# Reading a nanobody interface with TusB

Target, the sulfurtransferase complex subunit TusB from Oceanospirillales: MTLHIIKSGQASAIQQIERIYQDDDQVLLIEDGCYLYTLAKKSFDKVAALSDHMKMRGLVAKADALGVEMLSFKEWALLTRSHPQSTTW

Starting nanobody: QVQLVESGGGLVQAGGSLRLSCAASGSTSSIDLMGWYRQAPGKQRDFLAVIDYGGNAHYADSVKGRFTISRDNAKNTAYLQMNSLKVEDTAVYYCAARLWDDVSRKYWGQGTQVTVSS

This is the structural model for those sequences.
């Protein structure tokens, strides 16, 4: 199980993760990676976004409409503990 | 904490209309988003509509043009006007809310049954 963190708003990160994504992997959107929420939800089963970063970008209502899970900083810390491998894009 | 109570559900004939209400109580000054979802037996809970404090609404494609979400900020109440109801709209309808000071948490009501007969 790998945690794929998308920090950059570059759509190429989605394509790169698609090549290595496995069934129990988690995608997490932070910072400008939050703008990729639509594309990430299309490509991956388990997608979450950091709620404060989504709020700062005005994306919370749109994320709810697509069923993108939103996490607190505390929940991100717990997610990191449950995923012993992580990558950042 | 916020508590949400849905009302206005019931039995209606296909083609008919219903208006659901969701009254919020507790720490309501922090409510940013209010939304409606539904769940039919054996199915996952589906998004229907969401409205922000300023009245900007977003809808699921399946209900655009038939359902209208609105809110009364003074009463801390959201509404779902449902027109042209179909048998497939039969479900338990849930209200949800997010607070601006902790948008990571979604609060849920207990639900209200809507049954559409042919």
């Amino acid at each position: 199980m790998t945690l794929h963190i998308i920090k950059s708003g570059q759509a190429s990160a989605i394509q790169q993760i698609e090549r290595i994504y496995q069934d129990d992997d988690q995608v997490l959107l932070i910072e400008d990676g939050c703008y990729l929420y639509t594309l990430a939800k299309k490509s991956f089963d388990k997608v979450a976004a950091l709620s404060d970063h989504m709020k700062m970008r005005g994306l919370v209502a749109k994320a709810d409409a697509l069923g993108v899970e939103m996490l607190s900083f505390k929940e991100w810390a717990l997610l990191t503990r449950s995923h012993p491998q992580s990558t950042t894009w | 904490q916020v508590q949400l109570v849905e009302s206005g559900g019931g039995l209606v004939q296909a083609g008919g209309s219903l208006r659901l209400s969701c009254a919020a109580s507790g720490s309501t000054s922090s409510i940013d988003l209010m939304g409606w979802y539904r769940q039919a037996p054996g199915k996952q809970r589906d998004f229907l509509a969401v409205i922000d404090y300023g009245g900007n609404a977003h809808y699921a494609d399946s209900v655009k043009g038939r359902f209208t979400i609105s809110r009364d900020n003074a009463k801390n109440t959201a509404y779902l006007q449902m027109n042209s109801l179909k048998v497939e709209d039969t479900a338990v309808y849930y209200c949800a809310a997010r607070l601006w000071d902790d948008v990571s948490r979604k609060y849920w009501g207990q639900g209200t049954q809507v049954t559409v007969s042919s």

The site is a largely helical patch of TusB, running from Ser51 to Glu75. The nanobody's Leu33 (CDR1), Phe47 (framework), Val50 and His58 (CDR2) lie against target Val60, Ala61, Lys62 and Ala65. In CDR3, Arg98 and Lys106 form salt bridges with target Asp64, while Trp100, Val103 and Ser104 reach target Ser51, Lys55, Leu71 and Ser72.

Numbering is sequential along each chain, not by an antibody scheme. All structures and binding outcomes here are computed, not measured.

## p.Asp52Glu/p.His58Tyr

How do two larger CDR2 side chains compare with the starting design?

Prediction: The modelled interaction gets stronger. Asp52 has no steady contact, whereas the longer Glu52 reaches target Ala61. Tyr58 keeps histidine's contact with target Lys62 and adds Ala61, and CDR3 gains packing on target Lys55 and Val60. Fuller coverage probably helps, and both mutations carry forward.

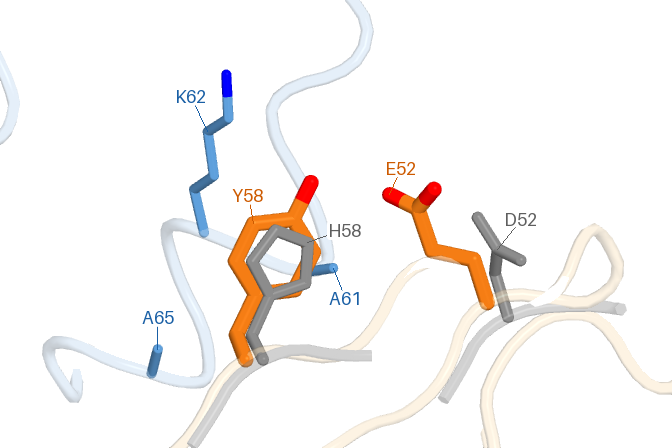
p.Asp52Glu/p.His58Tyr beside target Ala61, Lys62 and Ala65, with old side chains gray, new ones orange and target residues blue. Only one of the repeated predictions is pictured each time, with dashes for its possible hydrogen bonds; the text follows the consensus of the predictions, so the two can differ.

## p.Glu52Ile/p.Tyr58Met

What happens with aliphatic side chains at the same positions?

Prediction: Predicted binding is reduced relative to the best design so far. The pose shifts: Ile52 and Met58 leave the Ala61 patch for target Leu78, with Met58 also meeting Lys74. Binder Val50 loses target Ala61 and Trp100 loses its packing on Lys55, losses the new contacts apparently cannot offset.

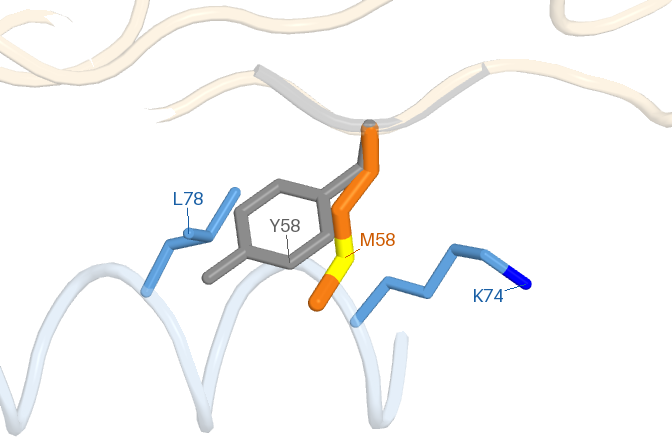
p.Tyr58Met near target Lys74 and Leu78, with the old binder laid onto the new pose.

## p.Tyr58Phe/p.Ser104Pro

What follows from removing a hydroxyl in CDR2 and placing proline in CDR3?

Prediction: Predicted binding is weaker. Phe58 keeps tyrosine's partners, and Pro104 adds target Ser51 to Leu71 and Ser72. However, binder Trp100 and Val103 both stop packing against target Lys55, perhaps because proline constrains the loop.

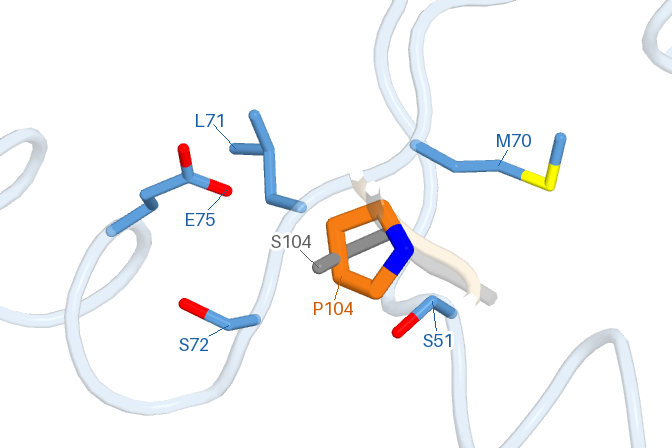
p.Ser104Pro among target Ser51, Leu71 and Ser72.

## p.Val50Pro/p.Tyr58Ser

How does CDR2 respond to a proline and a small polar residue?

Prediction: The modelled interaction gets much weaker, and no reliable pose emerges. Binder Val50 and Tyr58 both cover target Ala61 in the best design so far. Proline may distort the strand, while serine offers little nonpolar surface.

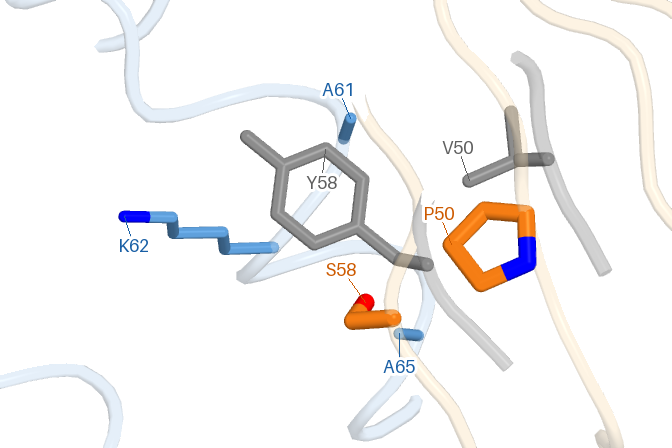
p.Val50Pro/p.Tyr58Ser beside target Ala61, Lys62 and Ala65.

## p.Tyr58Asp/p.Arg98Lys

What is the effect of an acid in CDR2 and a different base in CDR3?

Prediction: This pair is predicted to weaken binding greatly, leaving the placement uncertain. Arg98 packs against target Asp64 and Met70 and forms a salt bridge with Asp64. Lysine keeps the charge but lacks the broad guanidinium group, and Asp58 replaces the ring covering target Ala61 and Lys62. Either could be responsible.

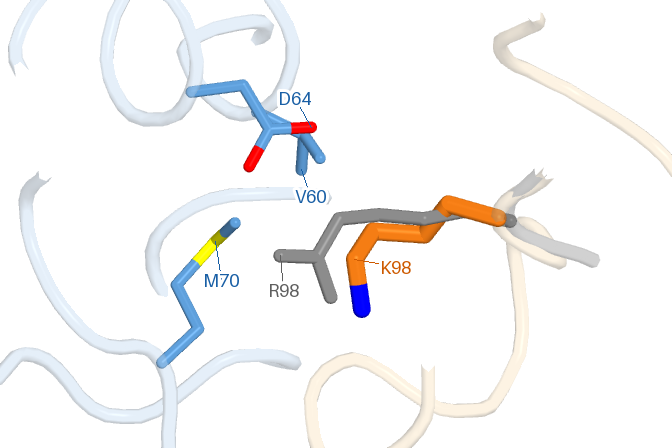
p.Arg98Lys laid onto the earlier design's pose, near target Val60, Asp64 and Met70.

## p.Asp32Leu/p.Trp100Glu

What if CDR1 loses an acid and CDR3 gains one?

Prediction: Predicted binding is improved. Leu32 packs against target Val60, where aspartate has no lasting contact. Glu100 retains the backbone hydrogen bond to target Lys55 and trades tryptophan's packing for a salt bridge with it. Each side chain suits its partner's chemistry, and both are kept.

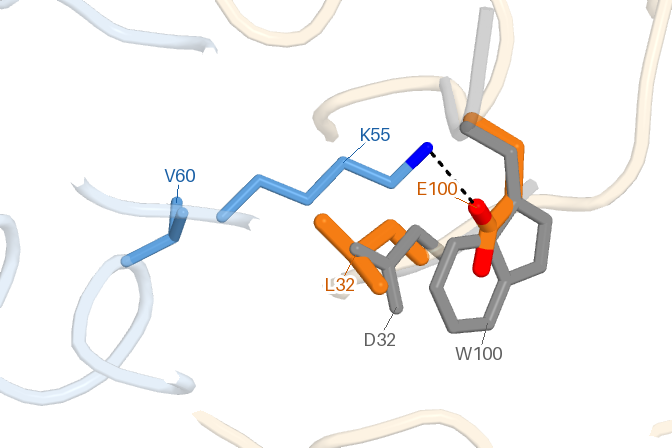
p.Asp32Leu/p.Trp100Glu with target Lys55 and Val60.

## p.Val103Gly/p.Ser104Thr

How does moving bulk between adjacent CDR3 positions affect the interface?

Prediction: Predicted binding is much weaker. Val103 rests on target Ser51 and Lys55, but glycine only grazes Ser51 and Met70. Thr104 adds target Met70 to serine's contacts, and binder Leu33 gains Asp64. These gains seem not to compensate for the lost valine and a potentially looser loop.

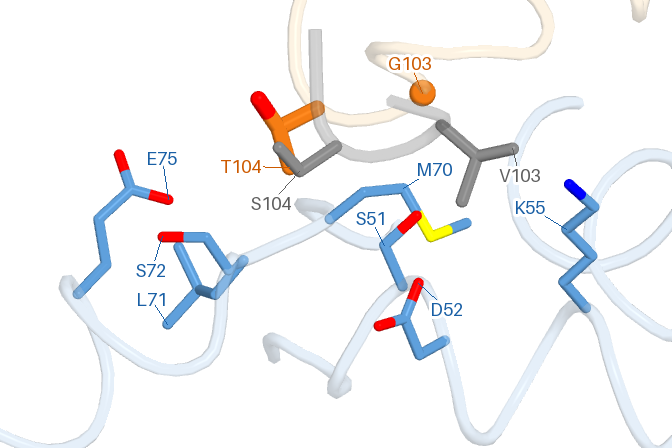
p.Val103Gly/p.Ser104Thr near target Ser51, Lys55, Met70, Leu71 and Ser72.

## p.Glu100Trp/p.Val103Asp

What happens when the CDR3 acid moves from position 100 to 103?

Prediction: The modelled interaction weakens sharply. Trp100 returns to packing on target Lys55, and Asp103 takes over the salt bridge. Asp103 and binder Ser104 also hydrogen-bond to target Ser51. Yet Asp103 sits close to the target's Asp52, so charge repulsion and the cost of shedding water may outweigh the new bonds.

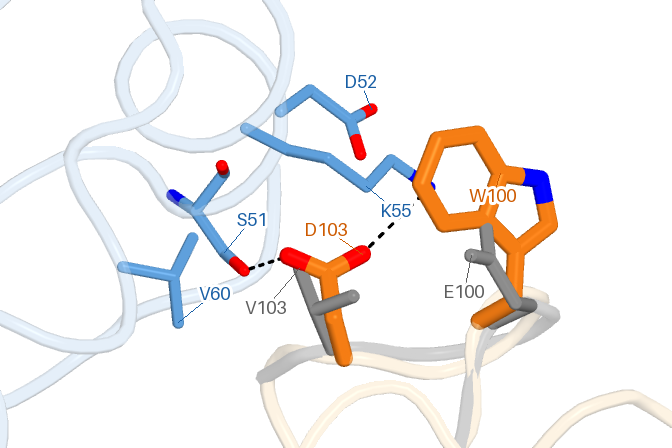
p.Glu100Trp/p.Val103Asp near target Ser51, Asp52 and Lys55.

## p.Tyr58Asp/p.Ser104Ile

How does aspartate in CDR2 fare alongside isoleucine in CDR3?

Prediction: Predicted binding is greatly reduced, with no dependable pose. The variant gives up Tyr58's packing on target Ala61 and Lys62, and puts a branched side chain where Ser104 meets target Leu71 and Ser72. Both Asp58 variants fare badly, though neither tests it alone.

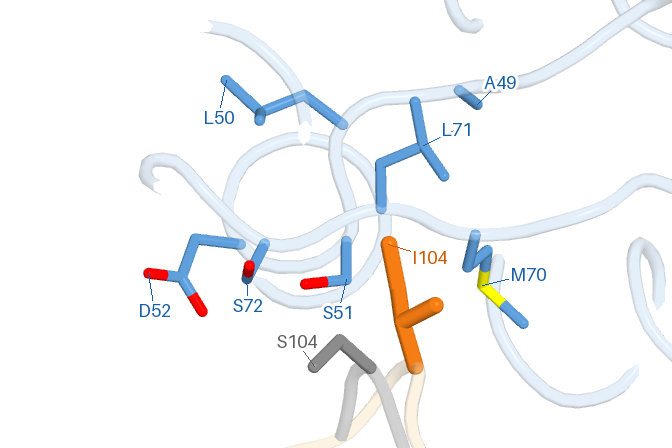
p.Ser104Ile laid onto the earlier design's pose, near target Ser51, Met70, Leu71 and Ser72.

## p.Val103Asp/p.Lys106Asn

What does a more negative CDR3 do?

Prediction: These mutations are predicted to weaken binding severely, and the complex has no clear arrangement. Neutral Asn106 cannot reproduce lysine's salt bridge with target Asp64. Asp103 again replaces the valine on target Ser51 and Lys55, possibly bringing like charges together near target Asp52.

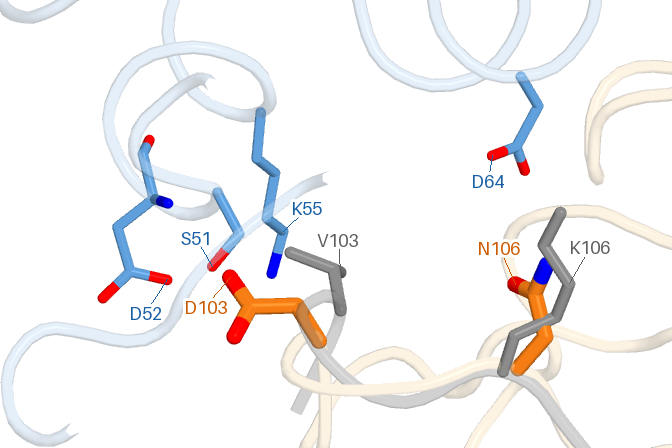
p.Val103Asp/p.Lys106Asn laid onto the earlier design's pose, near target Ser51, Asp52, Lys55 and Asp64.

## p.Glu52Gln/p.Ser104Phe

What comes of an amide in CDR2 and an aromatic ring in CDR3?

Prediction: The modelled interaction gets weaker. Gln52 touches target Ala61 just as glutamate does. Phe104 keeps target Ser72 but exchanges Leu71 for Glu75, suggesting that the ring cannot settle where serine fits. The lost charge at 52 may also matter.

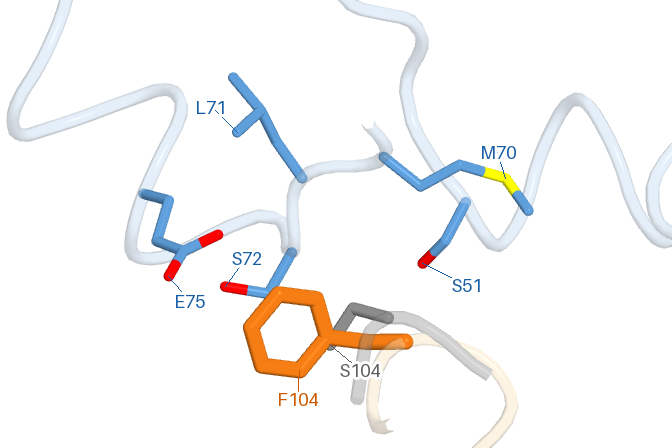
p.Ser104Phe near target Leu71, Ser72 and Glu75.

## p.Leu33Ser/p.Tyr58Val

How do smaller residues in CDR1 and CDR2 perform?

Prediction: Predicted binding is stronger. Ser33 gives up leucine's contacts with target Val60 and Ala61, and Val58 only brushes Ala61 and Ala65, whereas tyrosine packs on Ala61 and Lys62. Binder Ser104 gains a backbone hydrogen bond to target Ser51, but the contacts do not fully explain the result. This variant becomes the best design so far.

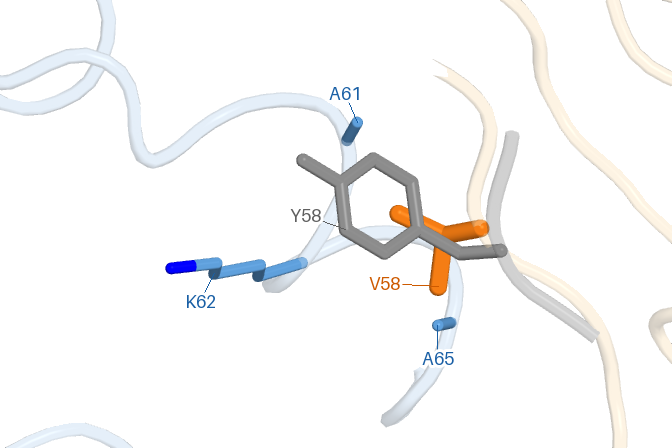
p.Tyr58Val beside target Ala61, Lys62 and Ala65.

## p.Glu52Tyr/p.Val58Met

What happens when CDR2 takes on more bulk?

Prediction: Predicted binding is far weaker, and the nanobody cannot be placed with confidence. Glu52 packs on target Ala61, with Val58 lightly touching Ala61 and Ala65. A ring at 52 together with a long, flexible chain at 58 may fit poorly against this helix.

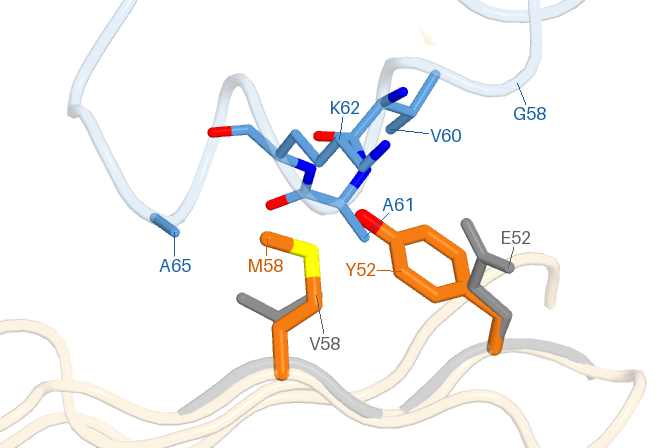
p.Glu52Tyr/p.Val58Met laid onto the earlier design's pose, near target Val60, Ala61, Lys62 and Ala65.

## p.Val50Gln/p.Lys106Thr

What is the effect of neutral polar residues in CDR2 and CDR3?

Prediction: The modelled interaction gets much weaker, without a trustworthy pose. Glutamine puts a longer, polar chain where Val50 meets the methyl group of target Ala61. Threonine removes Lys106's salt bridge with target Asp64. Both are plausible costs.

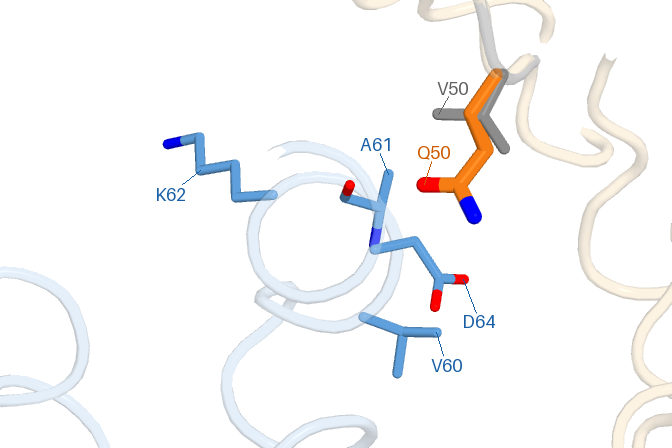
p.Val50Gln laid onto the earlier design's pose, near target Val60, Ala61, Lys62 and Asp64.

## p.Arg98Tyr/p.Val103Ser

How does CDR3 fare with two new hydroxyl-bearing residues?

Prediction: Predicted binding falls steeply, and the pose is unresolved. Tyrosine cannot replace Arg98's salt bridge with target Asp64. Serine lacks the methyl groups with which Val103 now packs on target Ser51, Lys55 and Val60, so the loop probably loses both charge pairing and packing.

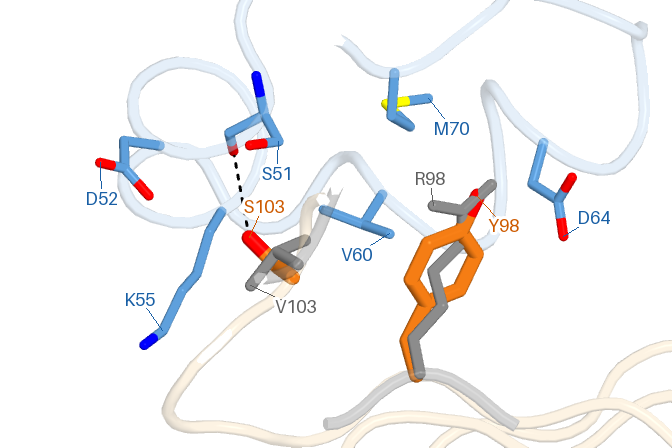
p.Arg98Tyr/p.Val103Ser near target Ser51, Lys55, Val60, Asp64 and Met70.

## p.Leu32Glu/p.Val58Ile

What do an acid in CDR1 and one extra carbon in CDR2 change?

Prediction: Predicted binding is essentially unchanged. Glu32 only skims target Lys55 and Val60, losing leucine's packing on Val60, while Ile58 sits more fully against Ala61, Lys62 and Ala65. Binder Glu100 gains packing on Lys55, but Ser104 loses its hydrogen bond to Ser51. Gains and losses may cancel, and the best design so far keeps Leu32 and Val58.

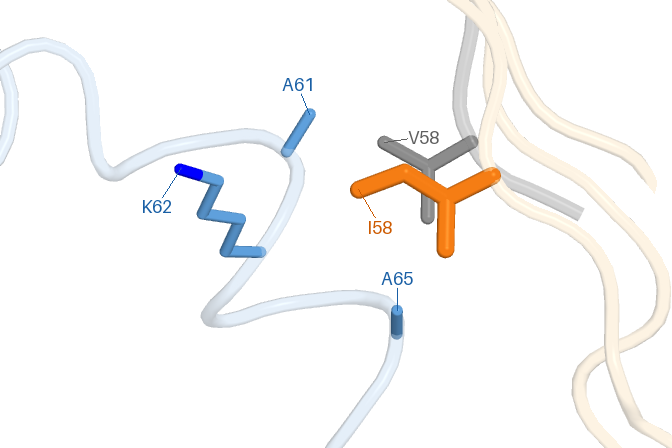
p.Val58Ile beside target Ala61, Lys62 and Ala65.

## p.Arg98Ile/p.Glu100Gln

What happens when two opposite charges in CDR3 become neutral?

Prediction: The variant is predicted to weaken binding substantially and yields no convincing pose. Arg98 pairs with target Asp64 and Glu100 with target Lys55. Neither isoleucine nor glutamine can form a salt bridge, which likely explains the loss.

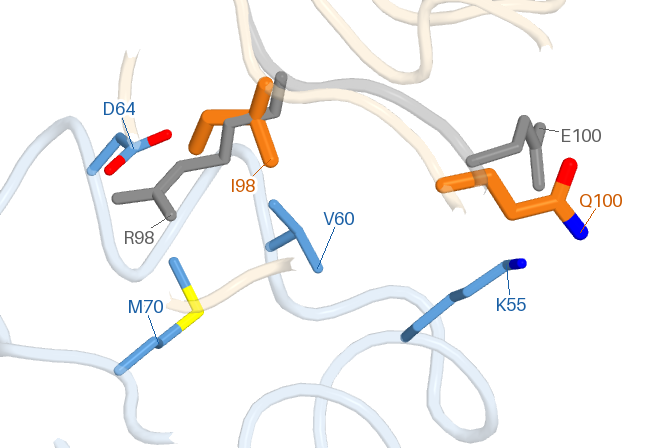
p.Arg98Ile/p.Glu100Gln laid onto the earlier design's pose, near target Lys55, Val60, Asp64 and Met70.

## The final design

The best design overall carries p.Asp32Leu/p.Leu33Ser/p.Asp52Glu/p.His58Val/p.Trp100Glu. Its predicted binding is much stronger than the starting nanobody's, and its interface is modelled with confidence.

Final sequence: QVQLVESGGGLVQAGGSLRLSCAASGSTSSILSMGWYRQAPGKQRDFLAVIEYGGNAVYADSVKGRFTISRDNAKNTAYLQMNSLKVEDTAVYYCAARLEDDVSRKYWGQGTQVTVSS

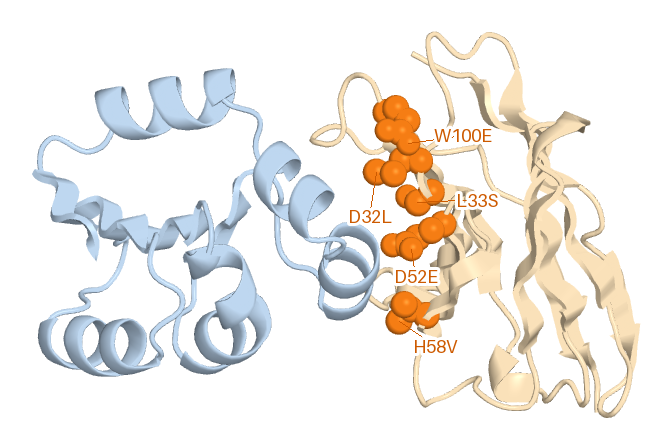
The final complex, with the target pale blue, the binder pale orange and side chains that differ from the start as orange spheres.

## What TusB wants from a binder

Because every variant combines mutations, preferences at single positions are inferences. The predictions favor a CDR3 that matches the target's charges: Arg98 and Lys106 against Asp64, and Glu100 against Lys55. They also favor compact, nonpolar Val103 on target Ser51, Lys55 and Val60, and small Ser104 beside target Leu71 and Ser72, with a backbone hydrogen bond to Ser51.

On the neighboring helix, the predictions favor nonpolar contact: binder Leu32 on target Val60, Val50 and the long side chain of Glu52 on Ala61, and Phe47 on Asp64 and Ala65. Position 58 accepts tyrosine, valine or isoleucine in suitable combinations, and position 33 needs no steady contact.

The predictions argue against replacing Arg98, even with lysine, neutralizing Lys106, or putting glycine, serine or aspartate at 103. Variants with proline or glutamine at 50, serine, aspartate or methionine at 58, or larger residues at 104 also fare worse. Extra contacts alone do not ensure stronger predicted binding, especially when they come with a shifted pose or an acid beside the target's Asp52.